An exposed tryptophan, followed directly by two arginines, is the most distinctive feature of the site targeted here on a polysaccharide deacetylase family protein from Acidimicrobiia. The binder is a 70-residue minibinder. Everything said below about structure and binding comes from computational prediction, not from measurement.

Target sequence: MYLTFDDGPHPVYTPQVLEVLSRHGARGTFFVIGSLAEQYPGIIQRINAEGHTVANHTWNHEALAGLPQEVFDDTVGRTQELLGARAASCLRPPYGSIDAFTRDWAAHHGLDIALWDVDPADWRRPPAAEIAQHIVDHARDGAVVLLHDGGGDRTQTVLALEAALQPLVASGFRFEPLCR
Starting design: MTNRELLSEVIELAKRTGDYDEARDFLDDVAERESGDPTARYNVAQFRKLMVDARRDGMSAEDFADMLLR

Structure prediction before any mutation:
Amino acid sequence: MYLTFDDGPHPVYTPQVLEVLSRHGARGTFFVIGSLAEQYPGIIQRINAEGHTVANHTWNHEALAGLPQEVFDDTVGRTQELLGARAASCLRPPYGSIDAFTRDWAAHHGLDIALWDVDPADWRRPPAAEIAQHIVDHARDGAVVLLHDGGGDRTQTVLALEAALQPLVASGFRFEPLCR
Amino acid sequence: MTNRELLSEVIELAKRTGDYDEARDFLDDVAERESGDPTARYNVAQFRKLMVDARRDGMSAEDFADMLLR
């Protein structure tokens, strides 16, 4: 399975997510906001050092469909340049907002577009048990799980990640980075 | 205004009021004040489209504010 985390790095929640992943021998992919990655380079370094991947989530969380090329280059291209050698070769468009230009631009720059299969809607901040149960109920080989480690109160996400990983690891699921 | 500044203000207005009206009025005001800036026009149009889609789907303004950060 693939655990993915949008909207970080966050100075509180990203470290908490990393600790839960480490306790369970799980690795994930972090789709980071470029402006936050610039502010917290030490967290980006830790994500990579602990065997996770960091990938592009635009500079300021822009929806990509319909953007002019120069604005697209500034938000996606600037983020990719900032991350440099630390970036995996994938892009997650905010809101899943995508058009033909986004696909063509990504292909020309060697970036895969990463959407998701399992959305527990942790951004709605339901009870942690509900988020965890949704992940467990939809667990299958190759499932891409959408979670968030930034952008708001992610207390429920951190608790749910712990609650979901314990039974999934016990059932023999492995958690590898989505992209490289 | 930048996309981050628009995002923060739309979220704050939607959460504080529990409806879409002040966030919509704010976006209309920014569109008028910054009509000569193509980047500002695209950023406002993005949030308007997300708001229209959320309202059509019956999403509350509080849930819309949370959705903007997914």

The tryptophan is W123, and the arginines are R124 and R125. Around them the site offers more aromatic surface (Y95, W116, H148), a polar stretch (N60, H61, E62) and a small nonpolar loop (A63 to P68). In the starting model, binder residues D63 and D66 on helix 4 form salt bridges with R124 and R125, while M67 on the same helix lies against Y95 and W123. Helix 1 meets N60 and E62 through N3, and helix 3 covers the nonpolar loop with Y42 and Q46. Each mutant below was built on the best design so far and compared with it.

## Mutant N3Q

The substitution N3Q, near the start of binder helix 1, made computed binding go down, and the starting design was kept. N3 had used its side chain to hydrogen-bond the backbone of target N60, and it also touched E62. Q3 had no confidently modelled contact with the target. Glutamine carries the same amide on a longer chain, so the likely problem is length rather than polarity.

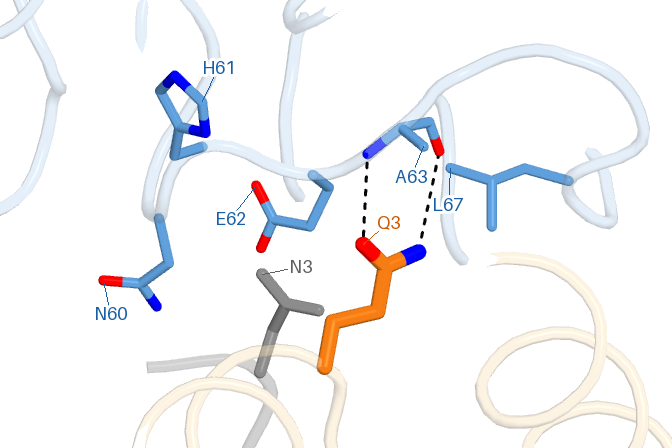
Close-up of N3Q with target residues N60, H61, E62, A63 and L67; the old side chain is gray, the new one orange and the target's residues blue. These views use one predicted model apiece and draw its polar contacts as dashes; the discussion ignores those that don't recur across predictions.

## Mutant L50M

On helix 3, L50M was predicted to stabilize the complex, and it became the best design so far. Both the old leucine and the new methionine lay against target Y95. Elsewhere, binder M67 lost its own contact with Y95. The listed contacts therefore do not account for the gain, although methionine's flexible, polarizable side chain is generally a good partner for an aromatic ring.

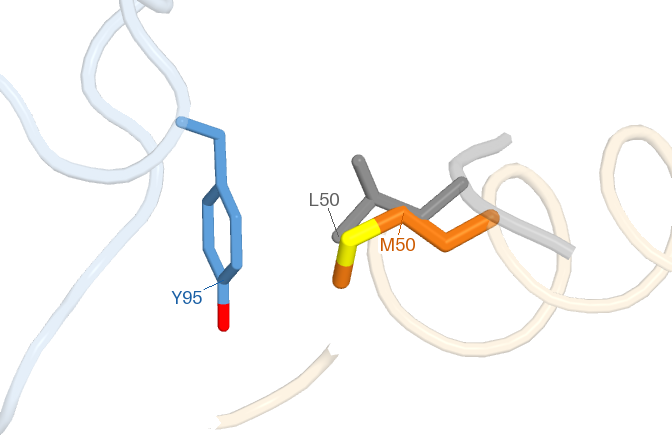
Close-up of L50M beside target residue Y95.

## Mutant R4Y

R4Y, one turn into the binder's first helix, left computed binding about where it was, and the best design so far stayed in place. R4 had hydrogen-bonded target S35 and touched L36 and N60. Y4 gave up the hydrogen bond, kept both contacts and added I33. A polar interaction was in effect exchanged for a nonpolar one, which may be why the two versions came out level.

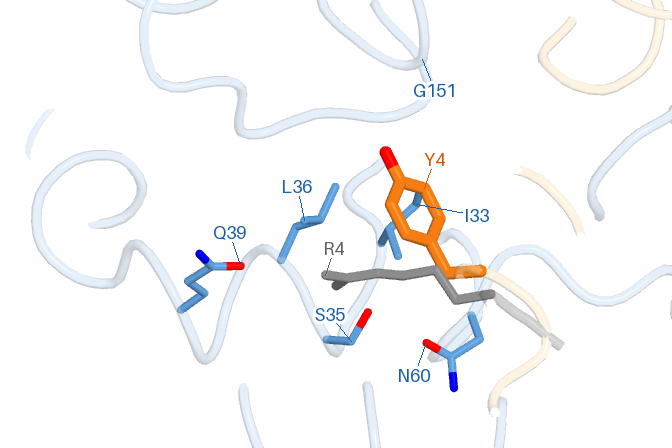
Close-up of R4Y with target residues I33, S35, L36, Q39, N60 and G151.

## Mutant T2N

With T2N, in the loop before helix 1, computed binding went up, and the substitution was carried forward. Threonine had only grazed target N60, and asparagine did no more. The contacts offer no explanation for the improvement. Both residues are small and polar, so the change in character was modest.

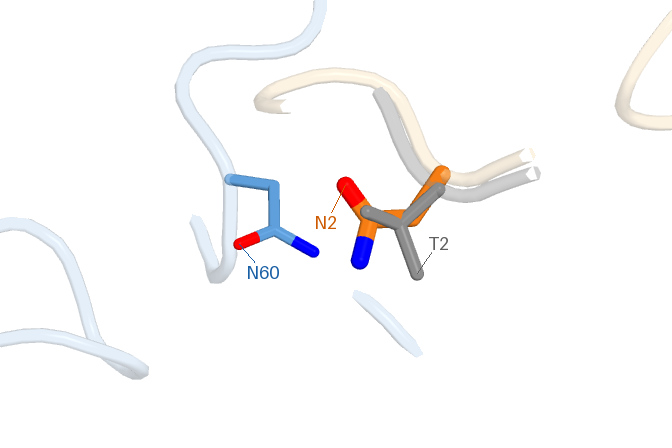
Close-up of T2N beside target residue N60.

## Mutant L68W

L68W, on binder helix 4, was predicted to destabilize the complex strongly, so the best design so far was unchanged. The backbone of L68 had formed a hydrogen bond to target Y95. W68 had no confidently placed contact at all. Tryptophan is far larger than leucine, and the inference is that this tight spot cannot take the extra bulk.

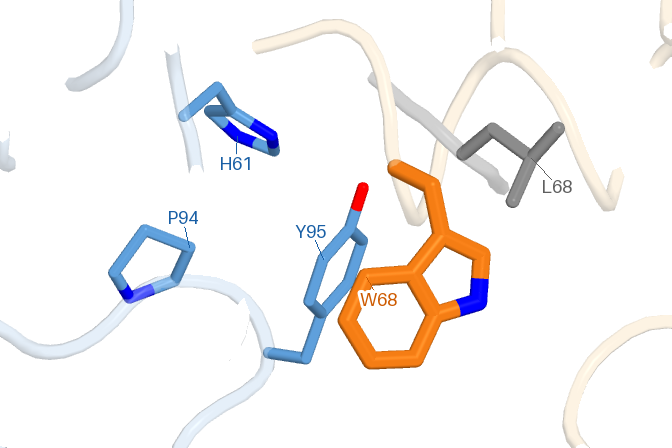
Close-up of L68W, laid onto the earlier design's pose, with target residues H61, P94 and Y95.

## Mutant M67F/R70E

This mutant joined two substitutions at the binder's C-terminal end, M67F on helix 4 and R70E in the final loop. Together they lowered computed binding and were not kept. F67 held the contact with target W123 and regained Y95. E70 kept its backbone hydrogen bond to H61 and its contacts with Y95 and W123, but it placed a negative charge close to target D119. Repulsion there is a plausible cause, though the pair was not separated.

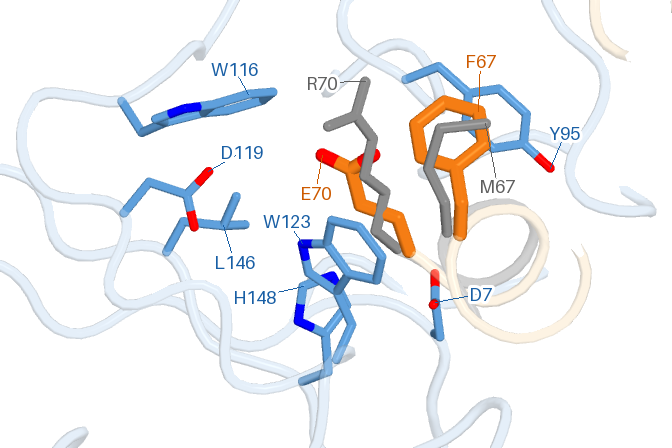
Close-up of M67F/R70E with target residues D7, Y95, W116, D119, W123, L146 and H148.

## Mutant R70M

R70M replaced the arginine of the final loop alone. It was predicted to stabilize the complex and became the best design so far. The backbone hydrogen bond from position 70 to target H61 survived, as did contact with W123, while contact with Y95 gave way to contact with W116. An uncharged, flexible side chain probably sits more easily between two tryptophans than a charged one.

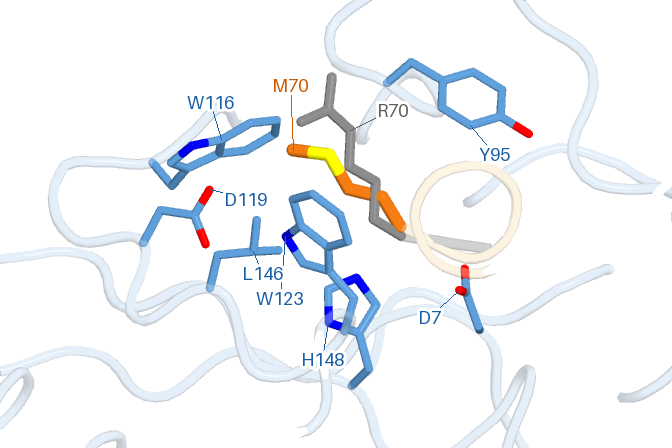
Close-up of R70M with target residues D7, Y95, W116, D119, W123, L146 and H148.

## Mutant L68F

L68F, again on helix 4, sent computed binding down by a large margin, and the substitution was dropped. As with tryptophan at this position, the hydrogen bond from the binder's backbone to target Y95 was no longer confidently modelled, and nothing replaced it. Phenylalanine is smaller than tryptophan but still bulkier than leucine, which fits the idea that space is limited here.

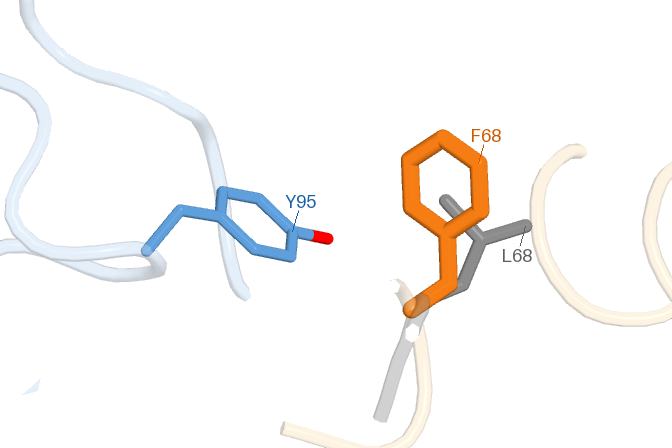
Close-up of L68F beside target residue Y95.

## Mutant R4E

R4E was predicted to destabilize the complex severely, leaving the best design so far as it was. By this stage R4 no longer hydrogen-bonded S35 but lay against target L36 and N60. E4 lost L36 and only grazed N60. The neighborhood shifted too: N3 lost a hydrogen bond to the backbone of H61, L7 lost H61 and Q46 lost A63, while Y42 gained a hydrogen bond to the backbone of A63. Loss of nonpolar contact at position 4, with nothing in its place, is the simplest reading.

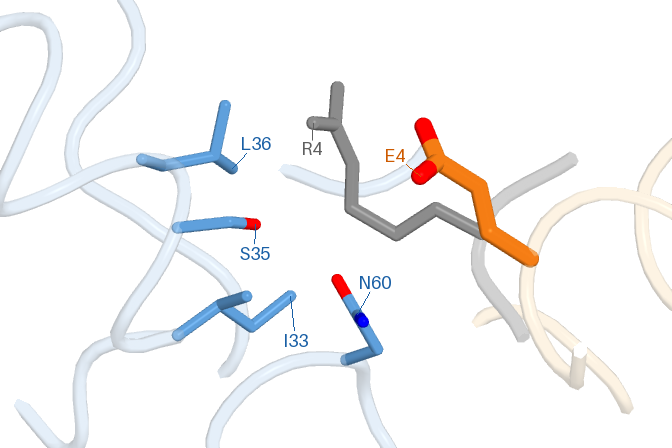
Close-up of R4E with target residues I33, S35, L36 and N60.

## Mutant Y42R

For Y42R, on helix 3, computed binding went down, and tyrosine was retained. Y42 had rested on target L67 and P68. R42 kept P68 but exchanged L67 for V71. Nearby, Q46 traded its hydrogen bond to the backbone of A65 for one to the backbone of A63. A charged side chain is probably a poorer match than an aromatic one for this nonpolar patch.

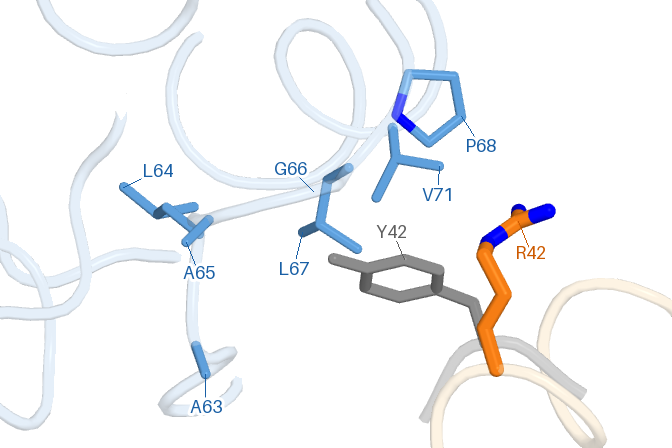
Close-up of Y42R with target residues A63, L64, A65, G66, L67, P68 and V71.

## Mutant R4H

R4H also lowered computed binding, and the best design so far stood. H4 still touched target N60 but no longer reached L36, and binder L7 lost its contact with H61. The shorter, polar histidine again seems to have given up nonpolar contact without compensation.

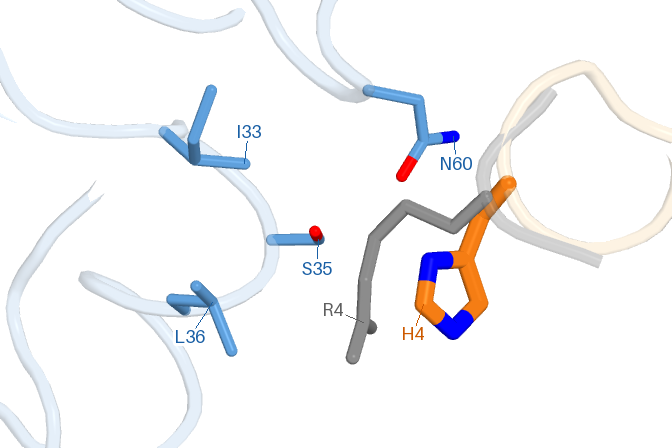
Close-up of R4H with target residues I33, S35, L36 and N60.

## Mutant N2F

N2F, in the loop ahead of helix 1, was predicted to destabilize the complex by a wide margin and was not carried forward. Phenylalanine grazed target N60 just as asparagine had, and the only listed loss was the contact between binder L7 and H61. Those changes look too small to explain so large a drop. A big nonpolar side chain with little to cover may be unfavorable here.

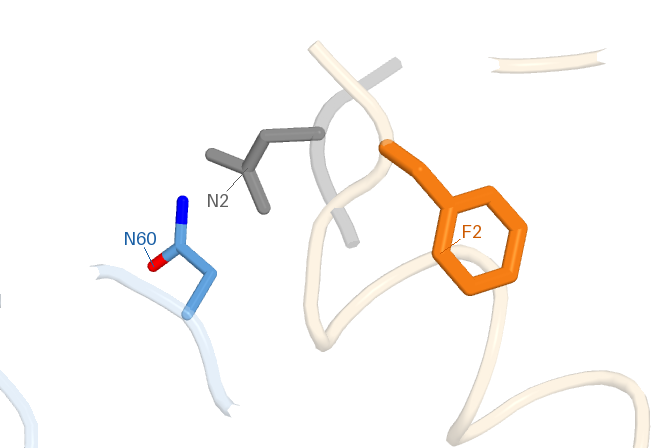
Close-up of N2F beside target residue N60.

## Mutant R4Q

With R4Q, computed binding fell once more, and arginine stayed at position 4. Q4 kept the contact with target N60 and lost the one with L36. Glutamine is polar and uncharged, so removing the charge was evidently not enough while the nonpolar contact was missing.

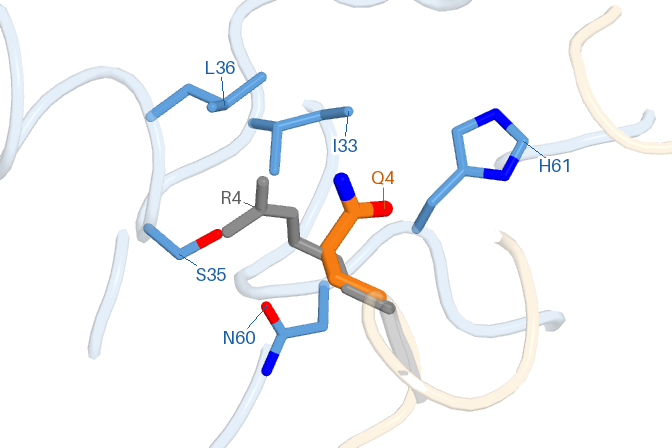
Close-up of R4Q with target residues I33, S35, L36, N60 and H61.

## Mutant R4N/M70R

Here R4N on helix 1 was combined with M70R in the final loop, and the pair was predicted to destabilize the complex strongly. Neither was kept. N4 touched target N60 but not L36. R70 kept the backbone hydrogen bond to H61 and returned to Y95 and W123, giving up W116. Q46 also lost its contact with A63 and its hydrogen bond to the backbone of A65. M70R reverses a substitution that had helped by itself, so it probably contributed; the share due to R4N is unknown.

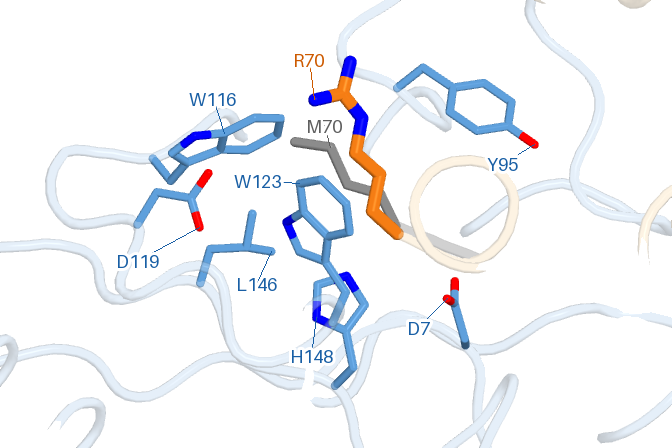
Close-up of M70R, from the mutant R4N/M70R, with target residues D7, Y95, W116, D119, W123, L146 and H148.

## Mutant R4L

R4L was predicted to stabilize the complex, and leucine entered the best design so far. L4 gave up target L36 but gained I33, and it kept N60. Y42 gained a hydrogen bond to the backbone of A63, whereas L7 lost H61 and Q46 lost its hydrogen bond to the backbone of A65. A nonpolar side chain facing a nonpolar neighbor, with no charge to bury, is a reasonable explanation.

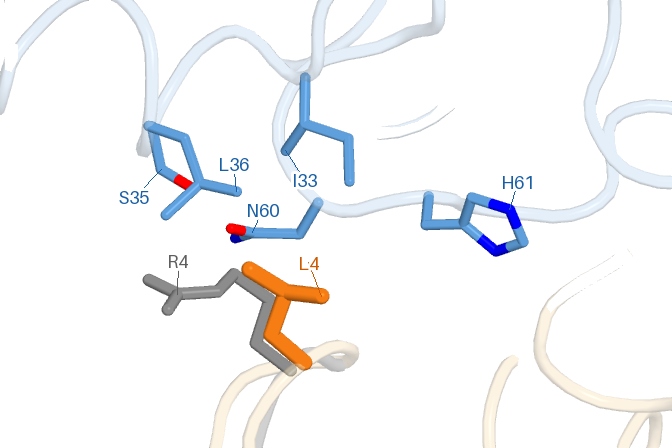
Close-up of R4L with target residues I33, S35, L36, N60 and H61.

## Mutant L7Q/M67Y

L7Q on helix 1 and M67Y on helix 4 were introduced together. Computed binding went up, and both were carried forward. L7 had only grazed target H61 and Y95; Q7 hydrogen-bonded both. Y67 kept W123 and added contact with Y95. Q46 regained its hydrogen bond to the backbone of A65, while Y42 lost its own to A63. New polar bonds and added aromatic contact could each have helped, but the two were never tested apart.

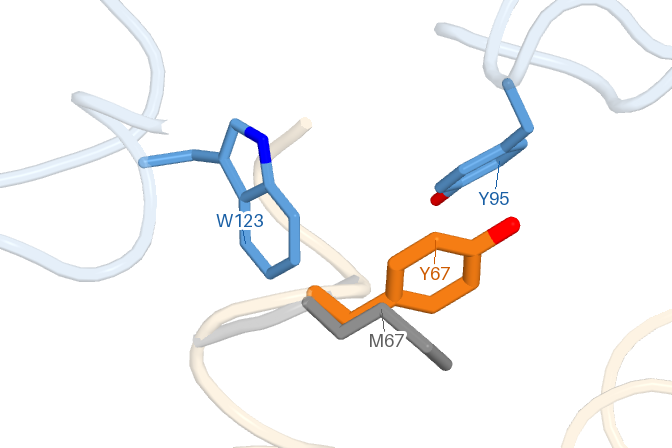
Close-up of M67Y, from the mutant L7Q/M67Y, with target residues Y95 and W123.

## Mutant K15R

K15R, further along helix 1, brought no real change in computed binding, and lysine was kept. Either residue places a positive charge near target R125. Since the charge is the same, so presumably is the mild repulsion.

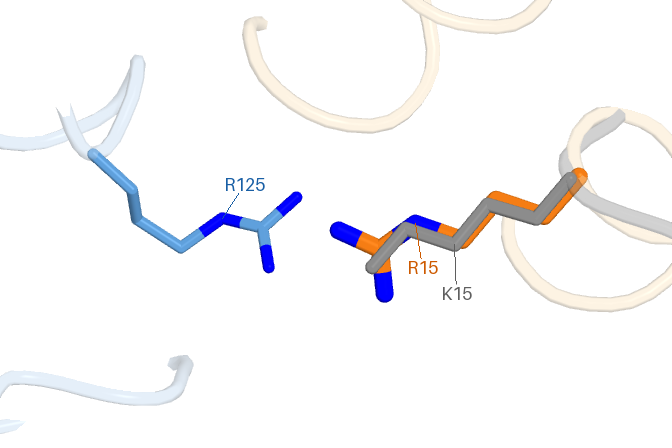
Close-up of K15R beside target residue R125.

## Final design

The best design overall carries T2N/R4L/L7Q/L50M/M67Y/R70M, and its computed binding is far better than that of the starting design.

Final design: MNNLELQSEVIELAKRTGDYDEARDFLDDVAERESGDPTARYNVAQFRKMMVDARRDGMSAEDFADYLLM

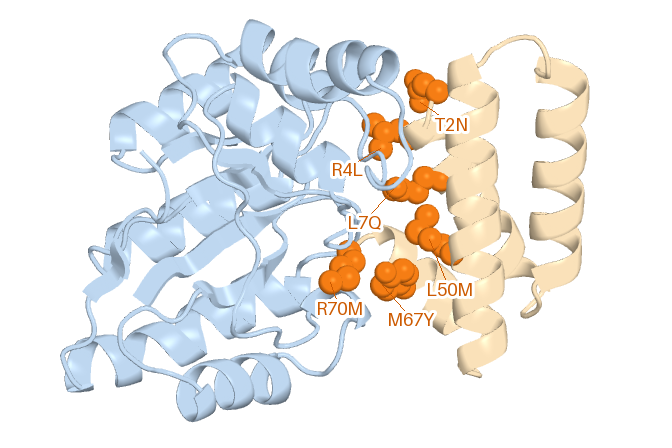
The whole final complex, with the target pale blue, the binder pale orange and the side chains that differ from the start shown as orange spheres.

## What this target wants from a binder

The predictions favor a helix 4 that brings acidic residues to R124 and R125, as D63 and D66 do in the final model, although neither was varied. Beside them, position 67 should offer a side chain that can lie against Y95 and W123. Tyrosine is the current choice, but its own effect was not isolated. Position 68 favors leucine, since both larger aromatics were predicted to be very damaging. At position 70 an uncharged, flexible methionine is preferred over arginine near W116 and W123, and an acidic residue close to D119 looks risky.

On helix 1, asparagine at position 3 suits the backbone of N60 and H61, and the longer glutamine does not. Position 4 favors leucine near I33 and N60; the shorter polar or acidic replacements lost L36 and gained nothing. Glutamine at position 7 can hydrogen-bond H61 and Y95, with the same doubt as tyrosine 67. Position 2 favors something small and polar over a large aromatic, for reasons the contacts leave open.

On helix 3, tyrosine at position 42 suits the nonpolar patch of L67, P68 and V71 better than arginine, and methionine at position 50 is preferred to leucine against Y95. Position 15 remains an open question: lysine and arginine both sit near R125 with like charge, and no neutral or acidic residue was tried there.